The target is the bacterial UPF0102 protein DK841_04195: MNNREFGNKGEDLACEYLLKNGYEIVARNVHFSKLCEIDIIAKQKGKYIFIEVKTRKTNAFGTPMEAITAKKYQNIKTGVLSYVTEHKIKNFQIDAIGITIQPKLTIEHLRNI

The starting binder is an antibody Fv: VH: QVQLQESGPGLVKPSETLSLTCTVSGFDVRGHFWHWVRQAPGKGLEWLGVIVNDLFVKYNTPFTSRLTISVDTSKNQFSLKLSSVTAADTAVYYCARLNYVDPDHWGQGTLVTVSS VL: EIVLTQSPDFQSVTPKEKVTITCRASQSVGIFLHWYQQKPDQSPKLLIKHATDLMSGIPSRFSGSGSGTDFTLTINSLEAEDAATYYCQQDNAYPYTFGQGTKLEIK

Folding the sequences together gives this model.
Amino acid sequence: MNNREFGNKGEDLACEYLLKNGYEIVARNVHFSKLCEIDIIAKQKGKYIFIEVKTRKTNAFGTPMEAITAKKYQNIKTGVLSYVTEHKIKNFQIDAIGITIQPKLTIEHLRNI
Amino acid sequence: QVQLQESGPGLVKPSETLSLTCTVSGFDVRGHFWHWVRQAPGKGLEWLGVIVNDLFVKYNTPFTSRLTISVDTSKNQFSLKLSSVTAADTAVYYCARLNYVDPDHWGQGTLVTVSS
Amino acid sequence: EIVLTQSPDFQSVTPKEKVTITCRASQSVGIFLHWYQQKPDQSPKLLIKHATDLMSGIPSRFSGSGSGTDFTLTINSLEAEDAATYYCQQDNAYPYTFGQGTKLEIK
Repeated sequence: MNNREFGNKGEDLACEYLLKNGYEIVARNVHFSKLCEIDIIAKQKGKYIFIEVKTRKTNAFGTPMEAITAKKYQNIKTGVLSYVTEHKIKNFQIDAIGITIQPKLTIEHLRNI
Repeated sequence: QVQLQESGPGLVKPSETLSLTCTVSGFDVRGHFWHWVRQAPGKGLEWLGVIVNDLFVKYNTPFTSRLTISVDTSKNQFSLKLSSVTAADTAVYYCARLNYVDPDHWGQGTLVTVSS
Repeated sequence: EIVLTQSPDFQSVTPKEKVTITCRASQSVGIFLHWYQQKPDQSPKLLIKHATDLMSGIPSRFSGSGSGTDFTLTINSLEAEDAATYYCQQDNAYPYTFGQGTKLEIK
């Protein structure tokens, strides 16, 4: 399993989590440049939620959430601002979903990061 | 209670289009990954494809040119169309909710026979 | 595409014996390997999810092990009702695939 395949499974797991928790999935893998991609765009009660998904095989080298650097966050913000400007979205937030596969599959959802 | 029920013609002529509908009860069709799986008589299970709303669809490689899976939110249904069928498409067709974090749910299956 | 190869294809088994069914994936599927039971004229029934997780309502005589490419389903004391065809299935990557099946019959 390479990192791209591993990340694709993580995105499917994140989508299932979001659907189970009452979110509507608007789009996936929205690409703005080589450096800026939005993993999942969801909607809940009229609010747009932009979600970064991080997946790790284990937490041996830190949790998925610890892998989001300031640089990565700025790249995410740039893509989000481009999207909300283009689609005239006023009510939105940025979330992260962290997924650890082993020893047990776990999903962490951090809202409004 | 989630219930899935397949419906459609049990007999389809060769070269025509096989069309099936899965009616979802107890849950919003927009809320899950919905799958089609088939099983030819005496053979194993074959995954056909998945849909999530109108946003995401994947088909098994042999079927990419012939298979369409779609959702009708107004009827709380999802459907399968398989064009240009042959006798090799004779099978029991199942609709299923396959959830990565929840137990799956399967319809009872419907036999479709492709015959002159 | 990920090919799942089960062994054996068929086994005739005496009640109370231990049964082992294997599934080998052509490439790693991590923990994303599941086991199904199917009796004649019935829909598949999920027994084990994520290689080792026994589903609610499934007897404890069923267990699963493995990760990556090599997986095992074990029935520790076979009951007559366990006569069925067993499939492994992966959902690590599209297209999802099933093993060819293992048919268990009672002697």

Numbering is sequential along each chain, and binder residues are marked VH or VL. All effects on binding are estimated from computed structures, and none has been tested experimentally.

The site centers on a target helix presenting charged Lys9, Asp12, Glu16 and Lys20 among nonpolar Leu13, Cys15 and Leu19. Both binder chains meet this helix. VH also reaches a target strand at Ile25 to Arg28, while VL touches a target loop at Ile101 and Gln102.

Trial 1 makes VH Tyr100Asn in CDR-H3, where the tyrosine rests against target Leu13 and Glu16. The variant is predicted to bind far more weakly than the start. Its pose is uncertain, so new contacts cannot be read. Losing the ring's packing may be costly in these surroundings.

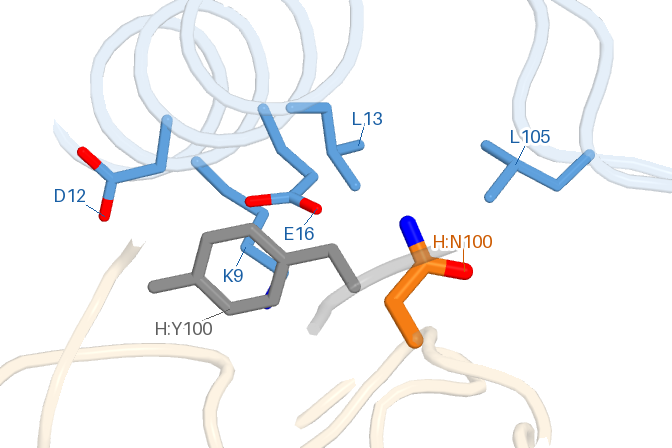
VH Tyr100Asn is overlaid on the earlier pose, with the old side chain gray, the new one orange, and target residues including Leu13 and Glu16 blue. Here and below, any dashes link polar atoms that lie close in one sampled model; the description keeps to bonds found in a majority of the models.

Trial 2 tries VH Asn99Lys/Val101Arg in the same loop. VH Asn99 lies against target Glu16, and VH Val101 grazes Glu16 and Lys20. The predicted effect is strongly negative, with no reliable pose. Two long, positive side chains may crowd the helix or repel its Lys20, despite the acidic Glu16 nearby.

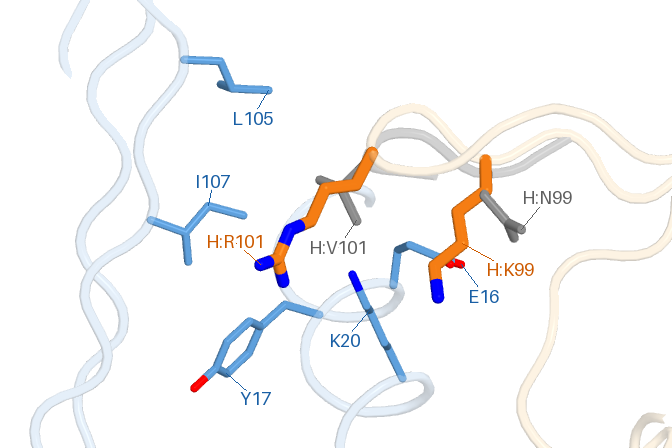
VH Asn99Lys/Val101Arg is overlaid on the earlier pose beside target Glu16, Tyr17 and Lys20.

Trial 3 combines VH Tyr100Leu/VL Asp53Asn, replacing the ring over target Leu13 and Glu16 and a CDR-L2 aspartate that forms a salt bridge with target Lys104. The pair is predicted to bind more weakly and cannot be placed with confidence. Altered packing, the lost charge, or both could be responsible.

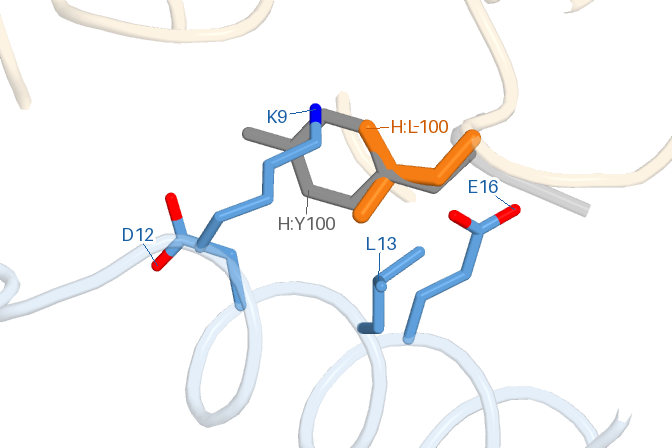
VH Tyr100Leu appears with target Lys9, Asp12, Leu13 and Glu16.

Trial 4 makes VH Asp102Gln/VL Phe32Trp. The CDR-H3 aspartate forms a salt bridge with target Lys20, while the CDR-L1 phenylalanine nestles among target Lys9, Leu13 and Ile101. Binding is predicted to be much weaker, and the pose is unresolved. Glutamine lacks the charge for that bridge and tryptophan may be too bulky, but their effects cannot be separated.

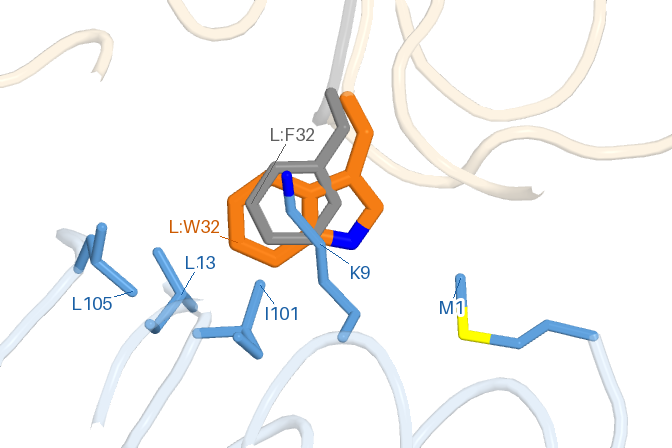
VL Phe32Trp is overlaid on the earlier pose among target Lys9, Leu13 and Ile101.

Trial 5 changes only that ring beside target Lys9, Leu13 and Ile101, with VL Phe32Leu. The predicted effect is large and negative. No dependable pose emerges, but since leucine is also nonpolar, the ring's size and flat shape probably matter.

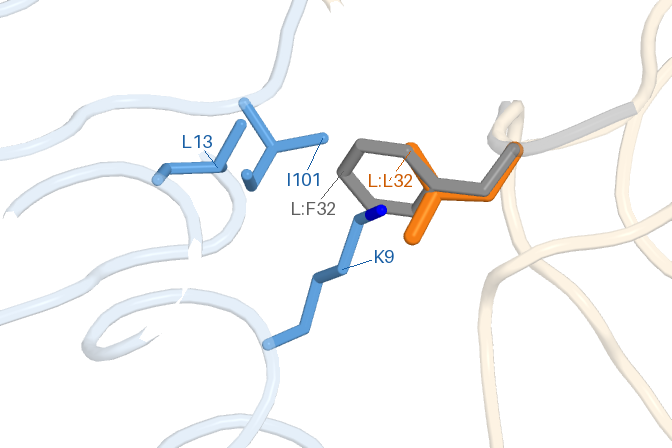
VL Phe32Leu is superposed on the earlier pose near target Lys9, Leu13 and Ile101.

Trial 6 makes VH Phe33Met in CDR-H1, where the ring covers target Asp12, Cys15, Glu16 and Leu19. This design is predicted to bind far more weakly, and its placement is unclear. A flexible methionine may be a poor substitute for a rigid face spanning neighboring helical turns.

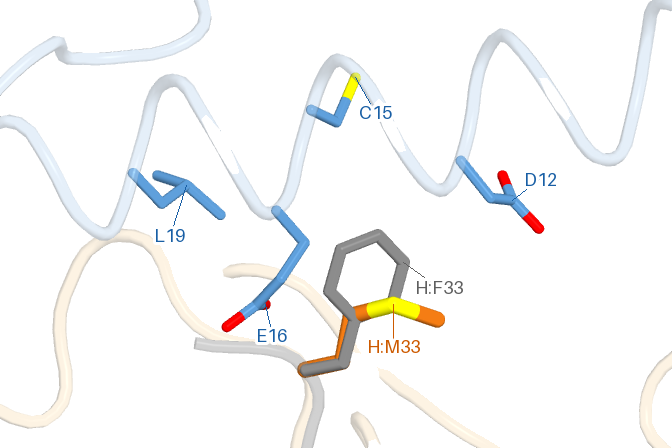
VH Phe33Met is overlaid on the earlier pose with target Asp12, Cys15, Glu16 and Leu19.

Trial 7 edits CDR-L3 with VL Asp91Tyr/Tyr96Leu. The aspartate holds target Lys9 through a salt bridge and a backbone hydrogen bond, whereas VL Tyr96 only brushes target Asp12. The predicted effect is strongly negative, without a trustworthy pose. Losing the charge pair is a plausible cause, though either edit could contribute.

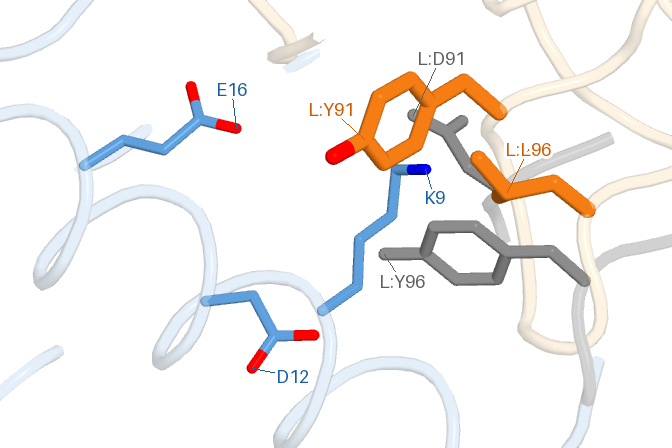
VL Asp91Tyr/Tyr96Leu is shown with target Lys9, Asp12 and Glu16.

Trial 8, VL Phe32Asp, puts an acid in place of the ring that meets target Lys9, Leu13 and Ile101. It is predicted to bind much more weakly, and its contacts are uncertain. Any attraction to the lysine probably cannot repay the loss of packing against the two nonpolar residues.

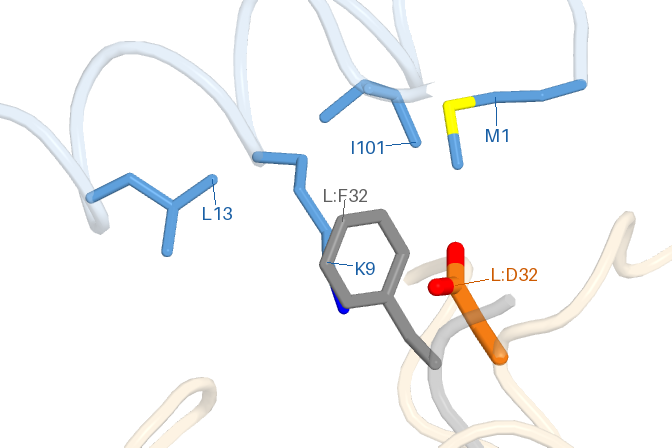
VL Phe32Asp appears beside target Lys9, Leu13 and Ile101.

Trial 9 makes VH Val52Gln in CDR-H2, where the valine scarcely reaches target Leu19. The variant is predicted to bind more tightly and replaces the start as the best design so far. Glutamine now packs against Leu19, although VH Phe33 loses its contact with target Asp12. The extra reach probably helps, since even a polar side chain can pack through its methylene groups.

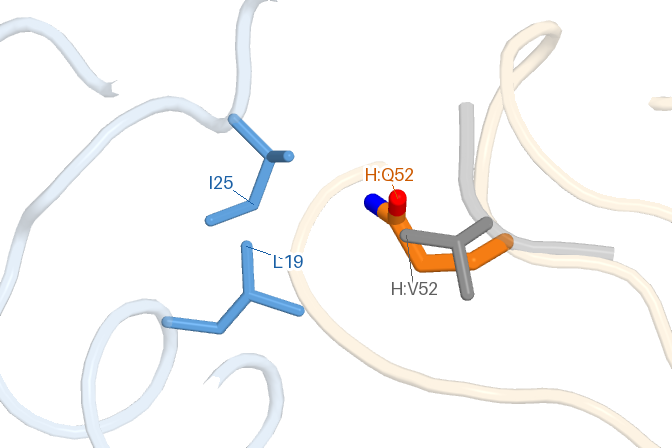
VH Val52Gln is shown with target Leu19 and Ile25.

Trial 10 makes VH Tyr100Asn with VH Gln52 in place. Here the tyrosine touches target Leu13, Glu16 and Ile107, and its backbone hydrogen-bonds to Glu16. The predicted effect is positive, and the edit is carried forward. Asparagine keeps the Leu13 contact and the backbone bond, while VH Val101 gains packing and a backbone hydrogen bond with target Lys20. The smaller residue may let the loop settle differently. The same edit was strongly unfavorable in trial 1, so its value depends on VH position 52, a coupling the contacts do not explain.

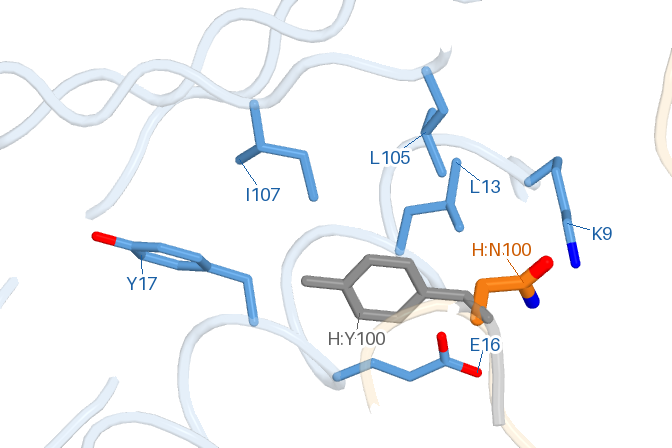
VH Tyr100Asn appears with target Leu13, Glu16, Tyr17 and Ile107.

Trial 11 combines VH Asn100Gln/VL Pro95Val. The asparagine contacts target Leu13 and Glu16, while the CDR-L3 proline has no lasting target contact. Against the best design so far, the predicted effect is strongly negative. With no reliable pose, the cause stays open: glutamine may fit poorly, or CDR-L3 may change shape without proline.

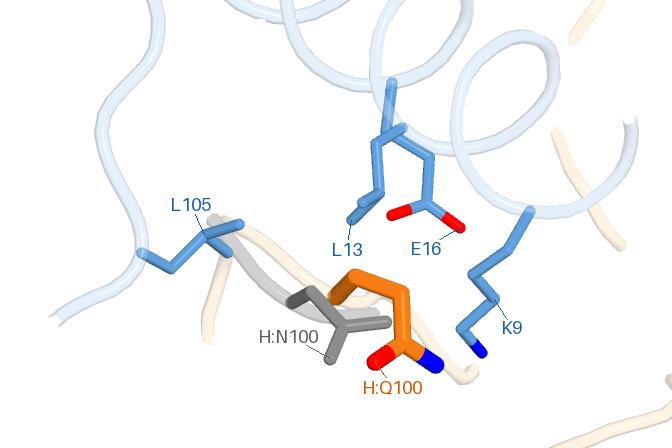
VH Asn100Gln is shown near target Lys9, Leu13, Glu16 and Leu105.

Trial 12 replaces only that noncontacting proline, with VL Pro95Tyr. This variant is predicted to bind far more weakly, and its pose is doubtful. Proline restricts the backbone, so it may hold VL Asp91 and Tyr94 in position for target Lys9 and Asp12. That would also fit trial 11.

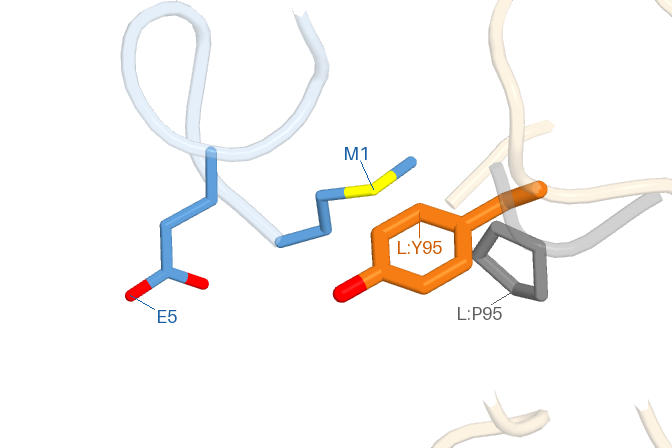
VL Pro95Tyr is overlaid on the earlier pose with target Met1 and Glu5.

Trial 13 makes VH Leu55Val/Val101Leu. The CDR-H2 leucine sits on target Ile25 and Val26, and the CDR-H3 valine on target Glu16 and Lys20. The pair is predicted to bind more tightly, and both edits are kept. VH Val55 now meets target Ile25, Ala27 and Arg28. VH Leu101 lies against target Glu16, Tyr17 and Ile107, with backbone hydrogen bonds to Glu16 and Lys20. The salt bridge from VL Asp53 to target Lys104 disappears. Broader packing plausibly outweighs that loss, though neither edit can be credited alone.

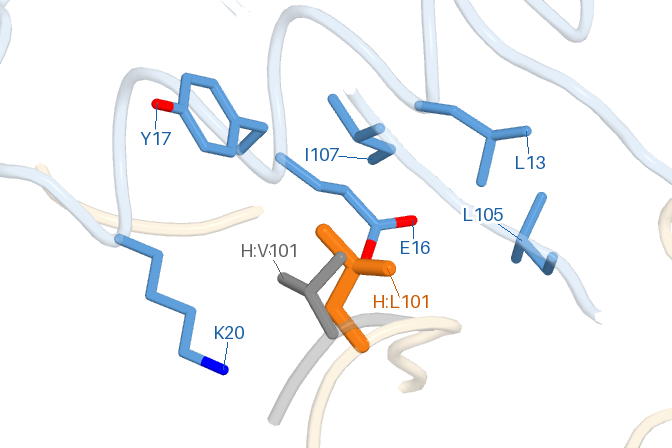
VH Val101Leu appears among target Glu16, Tyr17, Lys20 and Ile107.

Trial 14 tries VH Gly31Arg in CDR-H1, where glycine lightly touches target Leu19. Predicted binding is about the same, and the edit is not kept. Arginine hydrogen-bonds to the backbone of Leu19 and rests on target Gly22. The cost of ordering and desolvating this long side chain may cancel those gains.

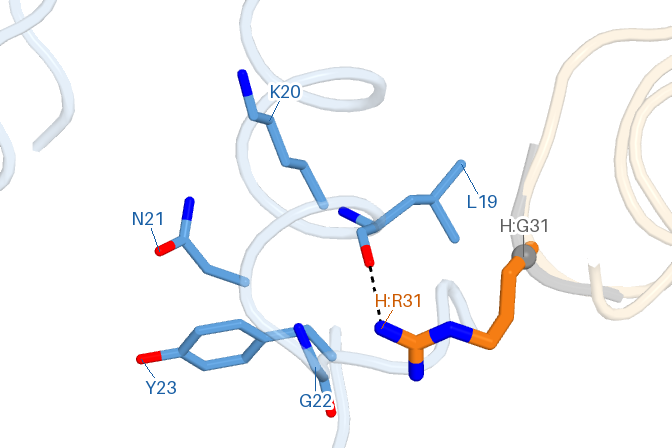
VH Gly31Arg is shown with target Leu19 through Tyr23.

Trial 15 makes VH Gly31Met/Phe56Glu, changing the glycine near target Leu19 and a CDR-H2 ring lying against target Arg28. The predicted effect is negative. Methionine packs against target Leu19 and Gly22, and glutamate forms a salt bridge with Arg28. Meanwhile VH Gln52 leaves Leu19 and hydrogen-bonds to Arg28. The new polar contacts may be worth less than the packing lost, but neither edit is isolated.

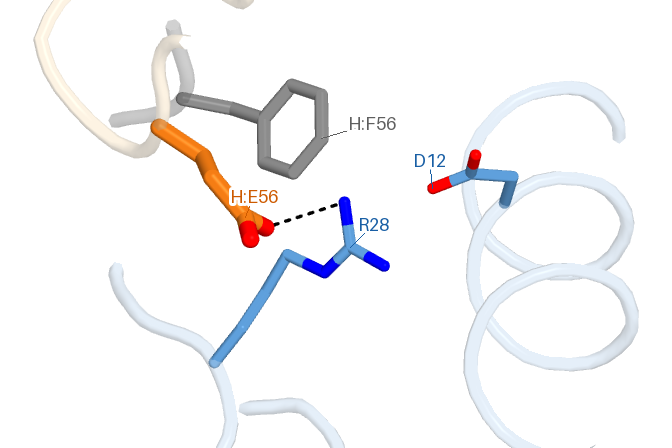
VH Phe56Glu appears with target Asp12 and Arg28.

Trial 16 makes VL Asn92Phe in CDR-L3, where asparagine just grazes target Lys9. The predicted effect is neutral, so the best design so far stands. The ring contacts target Met1, Glu5, Phe6 and Lys9, and VL Gln27 gains a hydrogen bond to Glu5. The contacts do not explain why this brings no gain.

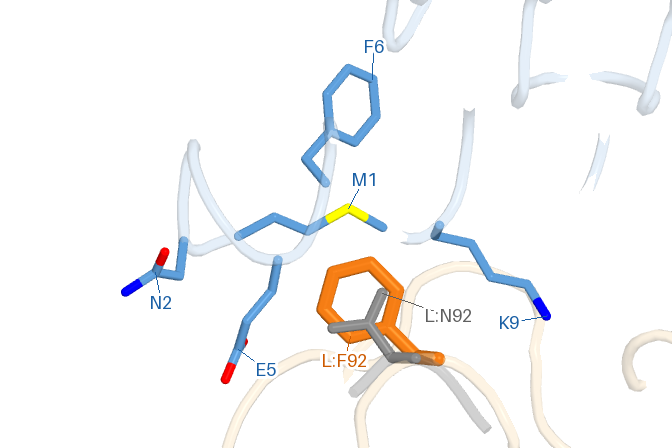
VL Asn92Phe is shown beside target Met1, Glu5, Phe6 and Lys9.

Trial 17 makes VL Ala93Gly at a neighboring position with no persistent target contact. Predicted binding is essentially unchanged, and alanine stays. Glycine makes no steady contact either, suggesting that the methyl group matters little.

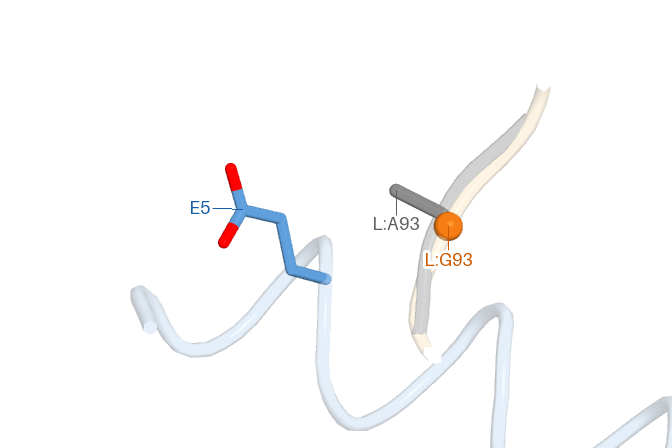
VL Ala93Gly appears with target Glu5.

The best design overall carries VH Val52Gln/Leu55Val/Tyr100Asn/Val101Leu with VL unchanged, and is predicted to bind far more tightly than the start: VH: QVQLQESGPGLVKPSETLSLTCTVSGFDVRGHFWHWVRQAPGKGLEWLGVIQNDVFVKYNTPFTSRLTISVDTSKNQFSLKLSSVTAADTAVYYCARLNNLDPDHWGQGTLVTVSS VL: EIVLTQSPDFQSVTPKEKVTITCRASQSVGIFLHWYQQKPDQSPKLLIKHATDLMSGIPSRFSGSGSGTDFTLTINSLEAEDAATYYCQQDNAYPYTFGQGTKLEIK

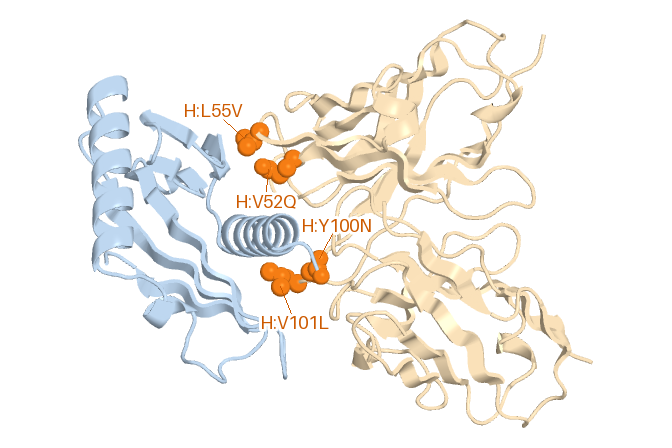
The whole final complex shows the target in pale blue and the binder in pale orange, with side chains that differ from the start as orange spheres.

For this target, the predictions favor a binder that matches the helix's charges and covers its nonpolar patches. Acidic VL Asp91 and VH Asp102 pair with target Lys9 and Lys20, and VL Tyr94 hydrogen-bonds to target Asp12. Phenylalanine is favored at VL 32, over target Leu13 and Ile101, and at VH 33, over target Cys15 and Leu19. Glutamine at VH 52 reaches Leu19, and with it present, compact asparagine is favored at VH 100. Nonpolar VH Val55 and Leu101 are favored as a pair, the first on the target strand and the second against target Tyr17 and Ile107, while VH Phe56 covers target Arg28.

The predictions argue against leucine or aspartate at VL 32, methionine at VH 33, and replacing VL Pro95. Less certainly, because those edits came in pairs, they also disfavor removing the acids that face the helix, placing positive charges at VH 99 and 101, and trading VH Phe56 for an acid. Extra contacts from VH 31 or VL 92 bring no predicted gain in the variants tried.